Designing a minibinder against a DUF4255 domain-containing protein

The binder covers a stretch of strands, loops and a short helix on a DUF4255 domain-containing protein from Bacteroidales. This surface mixes prolines and phenylalanines with charged side chains, many of them acidic.

Target sequence: MEEFNITEYVRKIQQSLKVTSGYEFCRISDPKAMEEVIQNSKRCDRFFALDDSQEGMIFQGDGGGWFEHRPVVIFLLGKLSKWPDMTGRERILNEMRSIYRKIVSRLIRDQEHVEALAYLADDSIPFDEIPGEFAGGTAGLFFTFTVDIPLNLEYNGADWQ

Starting binder, 88 residues: SEAEEKLEKLARKFGIDPDDYPLAELSKYVVVAIFNFVAEIDDDNLTDDQEEIKRMAKELLEAMLETFDPEEMSDPTRGLAKIALRGI

Here is the predicted structure of the unmutated complex.
Amino acid sequence: MEEFNITEYVRKIQQSLKVTSGYEFCRISDPKAMEEVIQNSKRCDRFFALDDSQEGMIFQGDGGGWFEHRPVVIFLLGKLSKWPDMTGRERILNEMRSIYRKIVSRLIRDQEHVEALAYLADDSIPFDEIPGEFAGGTAGLFFTFTVDIPLNLEYNGADWQ
Amino acid sequence: SEAEEKLEKLARKFGIDPDDYPLAELSKYVVVAIFNFVAEIDDDNLTDDQEEIKRMAKELLEAMLETFDPEEMSDPTRGLAKIALRGI
């Protein structure tokens, strides 16, 4: 059985949601990487950024199965054409609020079909609006949810010497 | 507390008045400011002031993340702080 892949799942959301299908998808490692993508993107002024880098734990659930608990951070960002641009910022924020709600709707729907999302309903899906300019020229918001990826931890003697 | 004092001191370095915001909002604004700072500096050519801000930011972010609660794993500001710390 193929493991749940956070990046592939989130990329599928970005590609399949009509309003974000034209957004630039990027995985980020750190602030410079994000700013570089934003500053160097000539053809796109909307970004769907994902941090799926490591933080988590392996734990045993009540039924005895093993899981990897991991947070997922998503950024929904739009370029500002000038600074300050309060009208542009508000338009971007309204766009990103609408997209965030649609993504949450997809996550809730997928709880019934994707084991890694089964416990999502026991948590809020909190978001923060960015209070000013972000990464050298964008406005938007970011949000977080967690996944519990089922693991097969069966010992395989062939892996060891 | 010491963590709150560090947060307020660093906020002032970024031109954020700590008296304008409740603590939770202040944390978000400061973490965003740290993220932008780390994104913009040239690590090979830091001024003395940038060196000081970088040290204060690393110390604050480590302190914030050290008080980890499993329920806080889904906190967006914590998530942003983690990304910012990778750049320091």
């Amino acid at each position: 059985m193929e493991e749940f892949n956070i990046t592939e799942y989130v990329r599928k959301i970005q590609q399949s949601l009509k309003v974000t299908s034209g957004y630039e998808f990027c995985r980020i490692s750190d602030p410079k990487a994000m700013e570089e993508v934003i500053q160097n993107s000539k053809r796109c002024d909307r970004f769907f950024a994902l941090d799926d880098s490591q933080e988590g734990m392996i734990f045993q659930g009540d039924g005895g199965g093993w899981f990897e608990h991991r947070p997922v951070v998503i950024f929904l960002l739009g370029k500002l054409s000038k600074w300050p641009d309060m009208t542009g910022r508000e338009r971007i924020l309204n766009e990103m609020r609408s997209i965030y709600r649609k993504i949450v709707s997809r996550l809730i729907r997928d709880q019934e079909h994707v084991e890694a999302l089964a416990y999502l309903a026991d948590d809020s899906i909190p978001f923060d609006e960015i209070p000013g300019e972000f990464a050298g020229g964008t406005a938007g918001l970011f949000f977080t949810f967690t996944v519990d990826i089922p693991l097969n931890l069966e010992y395989n003697g062939a892996d060891w010497q | 507390s010491e963590a709150e004092e560090k947060l307020e001191k660093l906020a002032r370095k970024f031109g954020i008045d700590p008296d304008d915001y409740p603590l939770a909002e202040l944390s978000k604004y400061v973490v965003v400011a740290i993220f932008n700072f780390v994104a913009e500096i040239d690590d090979d050519n830091l001024t003395d002031d940038q060196e000081e801000i970088k040290r204060m930011a690393k110390e604050l972010l480590e302190a914030m993340l050290e008080t980890f609660d499993p329920e806080e794993m889904s906190d967006p500001t914590r998530g942003l702080a983690k990304i910012a710390l990778r750049g320091i």

Every structure and outcome here is computed, and nothing rests on a binding measurement. Each candidate carries a mutation in the binder and is compared with the parent, the best design so far.

Problem: What does F35G do in the binder's second helix?

Solution: It is expected to hurt. Phe35 lies against the target's Pro31, Met34 and Phe134, whereas glycine only grazes Pro31. Removing the ring probably leaves this hydrophobic patch poorly covered.

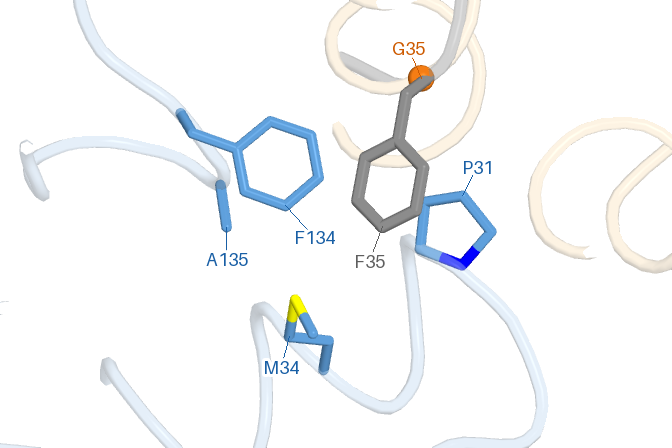
F35G, with the old side chain in gray, the new in orange, and target residues Pro31, Met34, Phe134 and Ala135 in blue. Throughout, dashed lines are the polar contacts of just the one model drawn; the description keeps to bonds found in a majority of the models.

Problem: How does E40Q, further along that helix, fare?

Solution: Computed binding stays about level. Glu40 sits near the target's Glu35, a like charge, while neutral glutamine just brushes Lys32, Glu35 and Gly136. That repulsion seems to cost little.

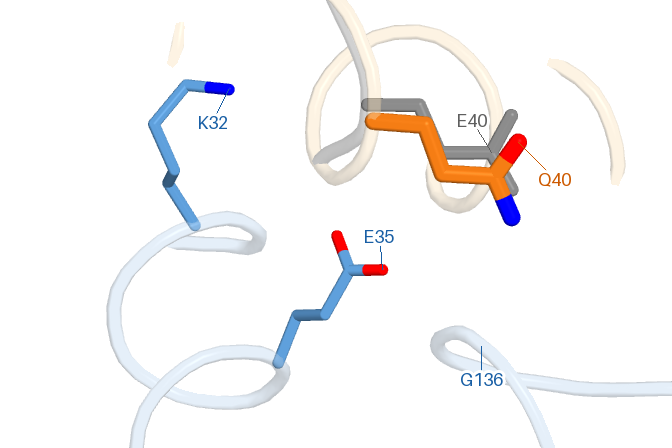
E40Q with target residues Lys32, Glu35 and Gly136.

Problem: What follows from A84F in the fourth helix?

Solution: The calculation strongly disfavors it. Ala84 hardly reaches the target's Pro31, and phenylalanine presses against it. Elsewhere some contacts form, but the binder's Lys28 loses a hydrogen bond to the backbone of target Glu129, and its Asn36 leaves target Phe134. The bulky ring may disturb how the second helix sits.

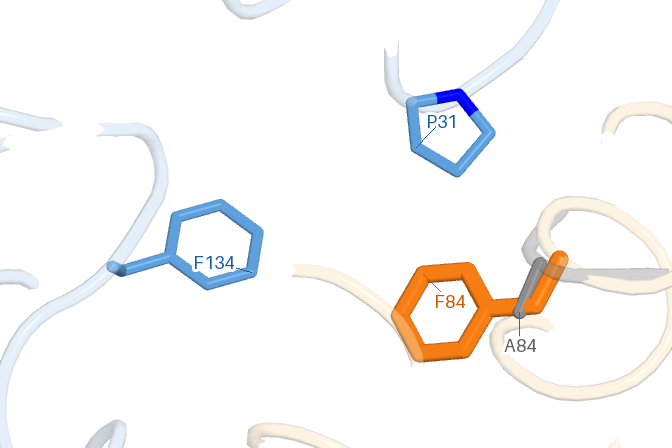
A84F with target residues Pro31 and Phe134.

Problem: Does V38I, in the second helix, matter?

Solution: The prediction hardly moves. Both valine and isoleucine rest on the target's Pro31 and hydrogen-bond through their backbone to its Lys32, so the extra carbon appears to add nothing.

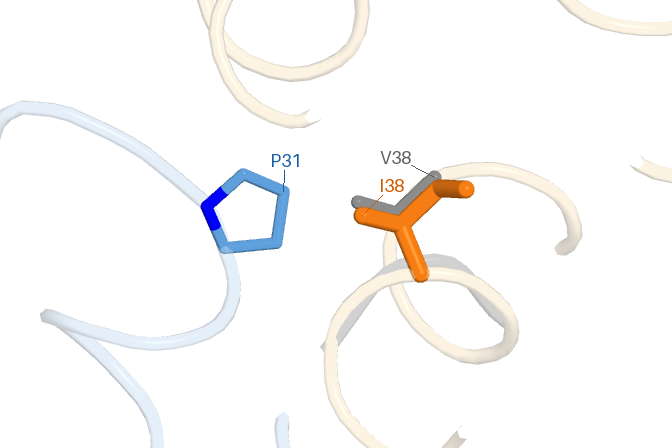
V38I with target Pro31.

Problem: What about Y29M, earlier in the same helix?

Solution: By the model, this candidate is about as likely to bind as the parent. Methionine takes over tyrosine's contact with the target's Pro131, suggesting that a nonaromatic hydrophobic side chain suffices.

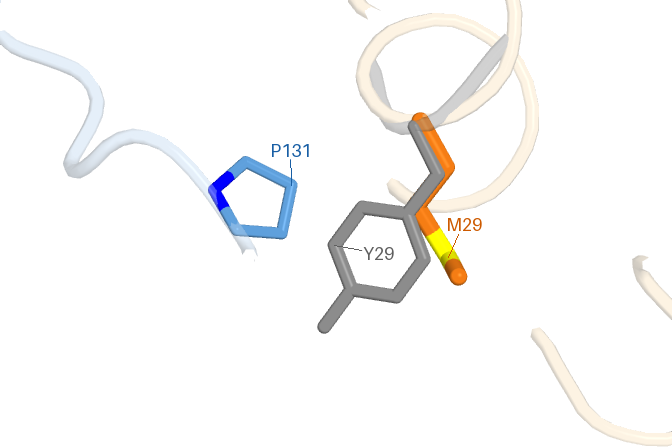
Y29M with target Pro131.

Problem: What is the effect of M73Q, in the loop before the fourth helix?

Solution: The calculation has no real preference. Met73 leans on the target's His69 and Pro71, which the more polar glutamine only skims. This packing looks dispensable.

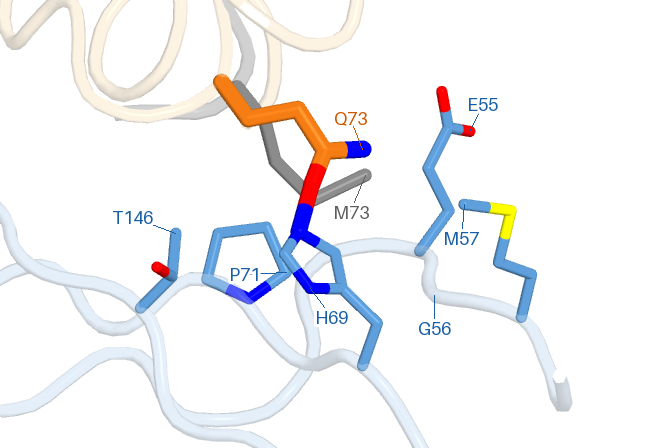
M73Q with nearby target residues, including Met57, His69 and Pro71.

Problem: How does the fourth helix respond to I83V?

Solution: Computed binding goes down. Ile83 nestles among the target's Ile28, Asp30, Asp51 and Phe75. The shorter valine keeps the others but misses Phe75, and that lost hydrophobic contact is a plausible cause.

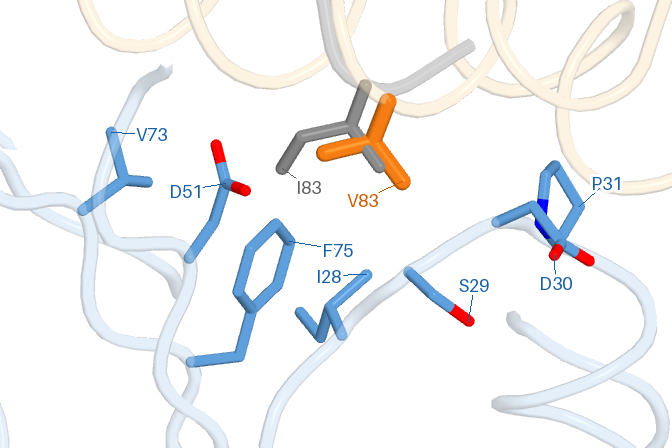
I83V with surrounding target residues, including Ile28, Asp30, Asp51 and Phe75.

Problem: What comes of E66K, a charge reversal in the third helix?

Solution: It is expected to make little difference. Neither side chain makes lasting contact with the target, so the charge is probably too remote to matter.

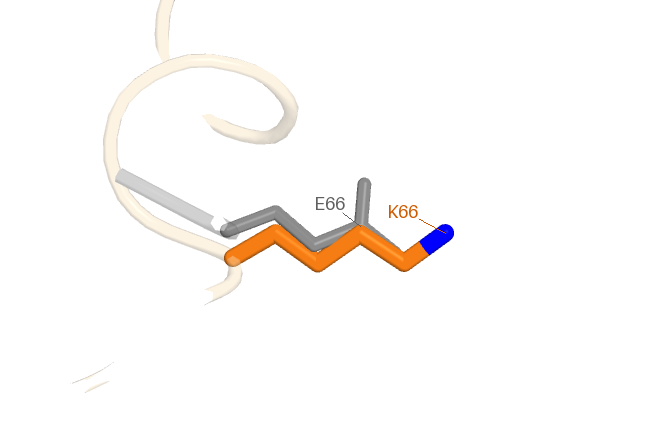
E66K, with no target residue close enough to draw.

Problem: How does R86F, near the binder's C terminus, compare?

Solution: The model makes this candidate less likely to bind. Arg86 forms a salt bridge with the target's Asp51, hydrogen-bonds to the backbone of Ser29 and lies against Ser53. Phenylalanine merely rests on Ser29. This polar corner seems to need the charge and hydrogen-bond donors that the ring lacks.

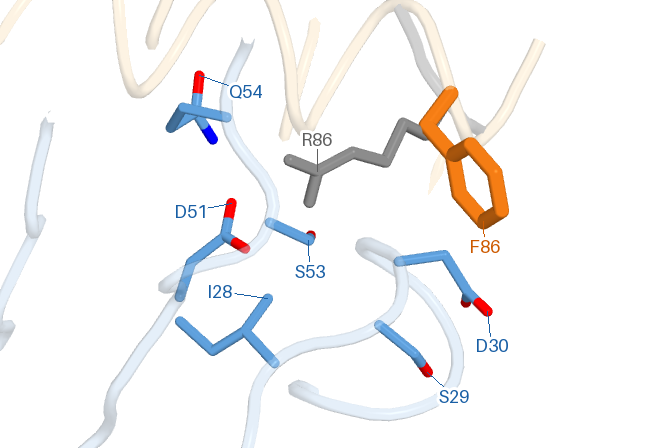
R86F with nearby target residues, including Ser29, Asp51 and Ser53.

Problem: What happens with V38L in the second helix?

Solution: Computed binding is essentially unchanged. Leucine still covers the target's Pro31, and the backbone hydrogen bond to target Lys32 passes from binder position 38 to Ala39. Valine, isoleucine and leucine all appear to serve here.

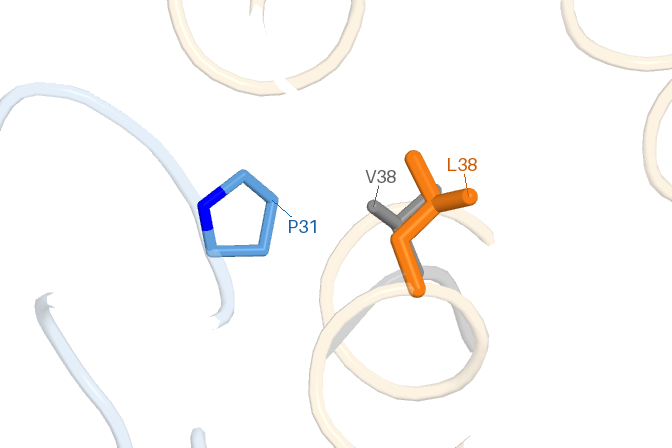
V38L with target Pro31.

Problem: Does D43M, in the loop after the second helix, change the picture?

Solution: It comes out roughly even with the parent. Asp43 has only a glancing contact with the target's Lys32, and methionine finds no stable partner. The acid apparently contributes little.

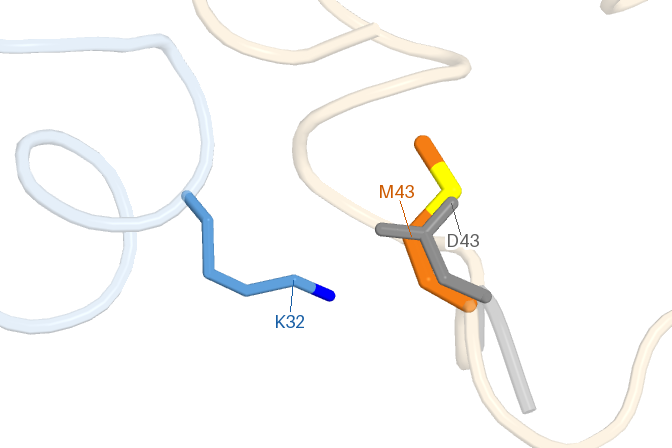
D43M with target Lys32.

Problem: What does F35L do in the second helix?

Solution: Computed binding goes down sharply. Leucine keeps the target's Pro31 and Phe134 but, like glycine, loses Met34, which suggests that the full reach of the ring matters. The binder's Pro76 and Thr77 also loosen their hold on target Asp128. The contacts do not clearly explain why leucine costs more than glycine.

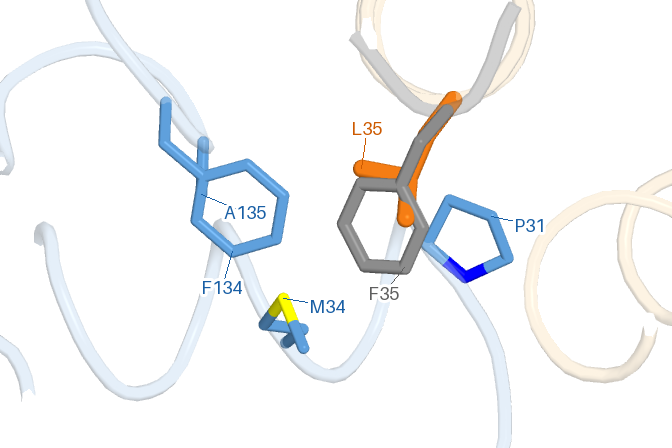
F35L with target residues Pro31, Met34, Phe134 and Ala135.

Problem: How does the loop mutation D42M fare?

Solution: It is neither favored nor disfavored by the calculation. Aspartate and methionine both stay clear of lasting contact with the target, so the starting design remains the parent.

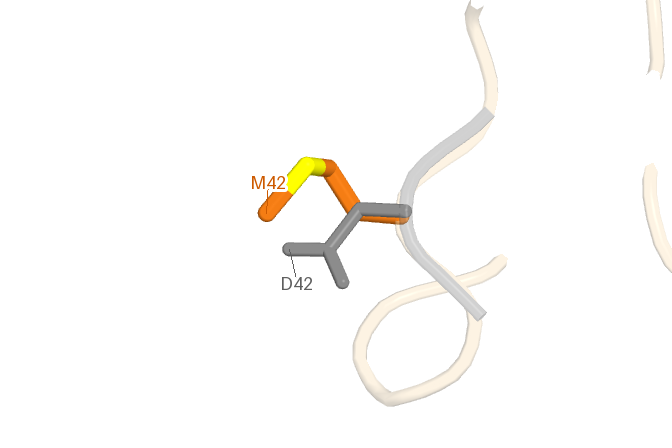
D42M, with no target residue near enough to show.

Problem: What results from K82A in the fourth helix?

Solution: It is expected to help, and this candidate becomes the parent. Lys82 lies against the target's Glu55 and forms a salt bridge with it, whereas alanine only brushes Gln54. Meanwhile, the binder's Phe68, Met73 and Pro76 gain contacts with target Glu55, Met57 and Phe143, respectively. Shedding the long side chain may let this region settle better, outweighing the salt bridge.

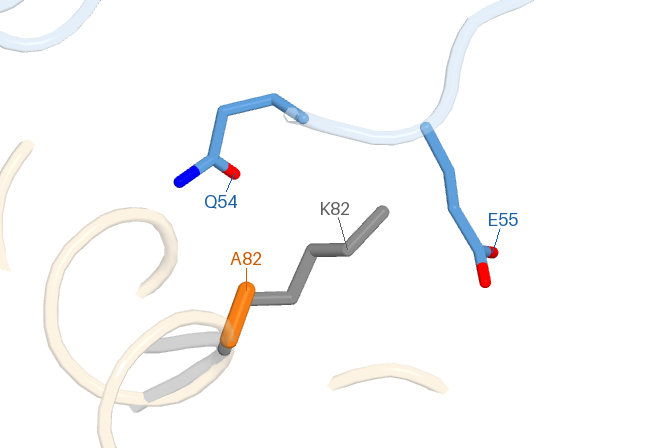
K82A with target residues Gln54 and Glu55.

Problem: With K82A in place, what does D75P do at the start of the fourth helix?

Solution: Computed binding goes up, so K82A+D75P is the new parent. The binder's Asp75 sits near the target's Asp128, a like charge. Proline removes that pairing and stacks against target Pro126. The binder's Ser74 gains a hydrogen bond to Asp128 and its Pro76 reaches target Thr144, although the preceding loop gives up contacts with target Glu55, Gly56 and Met57. Charge relief and new packing may both contribute, and proline generally suits a helix's first turn.

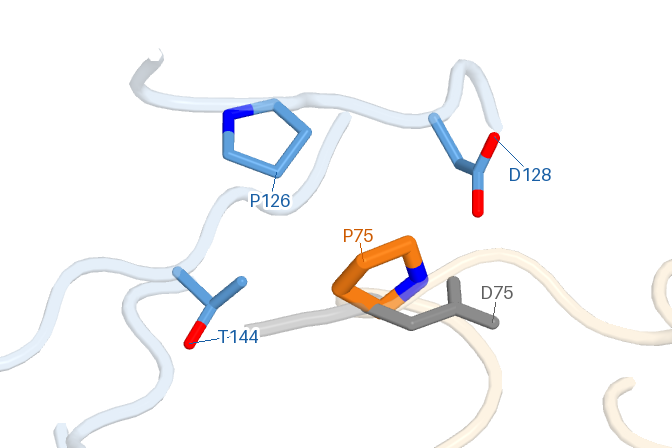
D75P with target residues Pro126, Asp128 and Thr144.

Problem: What does I83L do on this parent?

Solution: The predicted outcome is about the same, and the parent stays. Leucine trades isoleucine's contact with the target's Asp51 for one with Ser29, while keeping Ile28, Asp30 and Phe75. Set beside valine, this supports the idea that reaching target Phe75 is what counts.

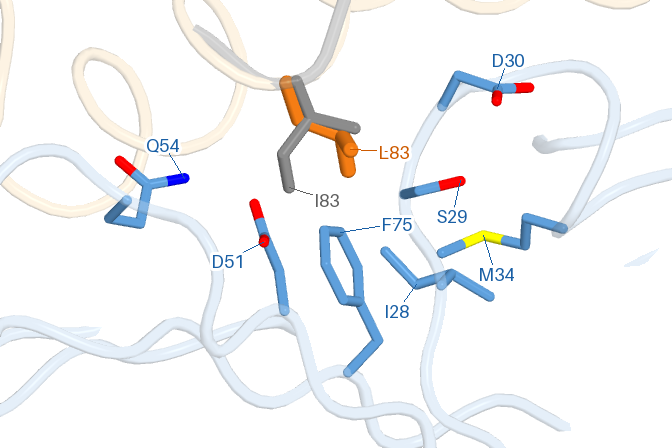
I83L with surrounding target residues, including Ile28, Ser29, Asp30, Asp51 and Phe75.

The best design overall is K82A+D75P. The calculation strongly favors it over the start and predicts its interface with confidence.

Final binder: SEAEEKLEKLARKFGIDPDDYPLAELSKYVVVAIFNFVAEIDDDNLTDDQEEIKRMAKELLEAMLETFDPEEMSPPTRGLAAIALRGI

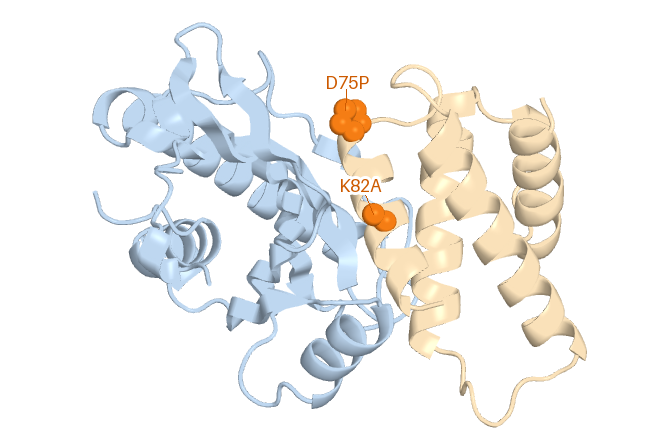
The final complex, with the target in pale blue, the binder in pale orange, and the side chains changed by K82A+D75P as orange spheres.

Against this target, the predictions favor hydrophobic anchors backed by well-placed polar groups. Binder position 35 does best with phenylalanine spanning the target's Pro31, Met34 and Phe134. Position 83 calls for isoleucine or leucine, long enough to reach target Phe75, and position 86 for arginine paired with target Asp51. Proline is preferred to aspartate at 75, beside target Pro126 and Asp128, and alanine to lysine at 82.

The binder's Lys28, Asn36 and Thr77 also hydrogen-bond to the target, and its Pro76 and Leu80 cover target Phe142, though no candidate tests these positions. Binder positions 29 and 38 accept the hydrophobic alternatives tried, and the mutations at 40, 42, 43, 66 and 73 make little predicted difference. The calculation argues against shrinking the side chains at 35 or 83, giving up the arginine at 86, or putting a bulky ring in place of the small alanine at 84.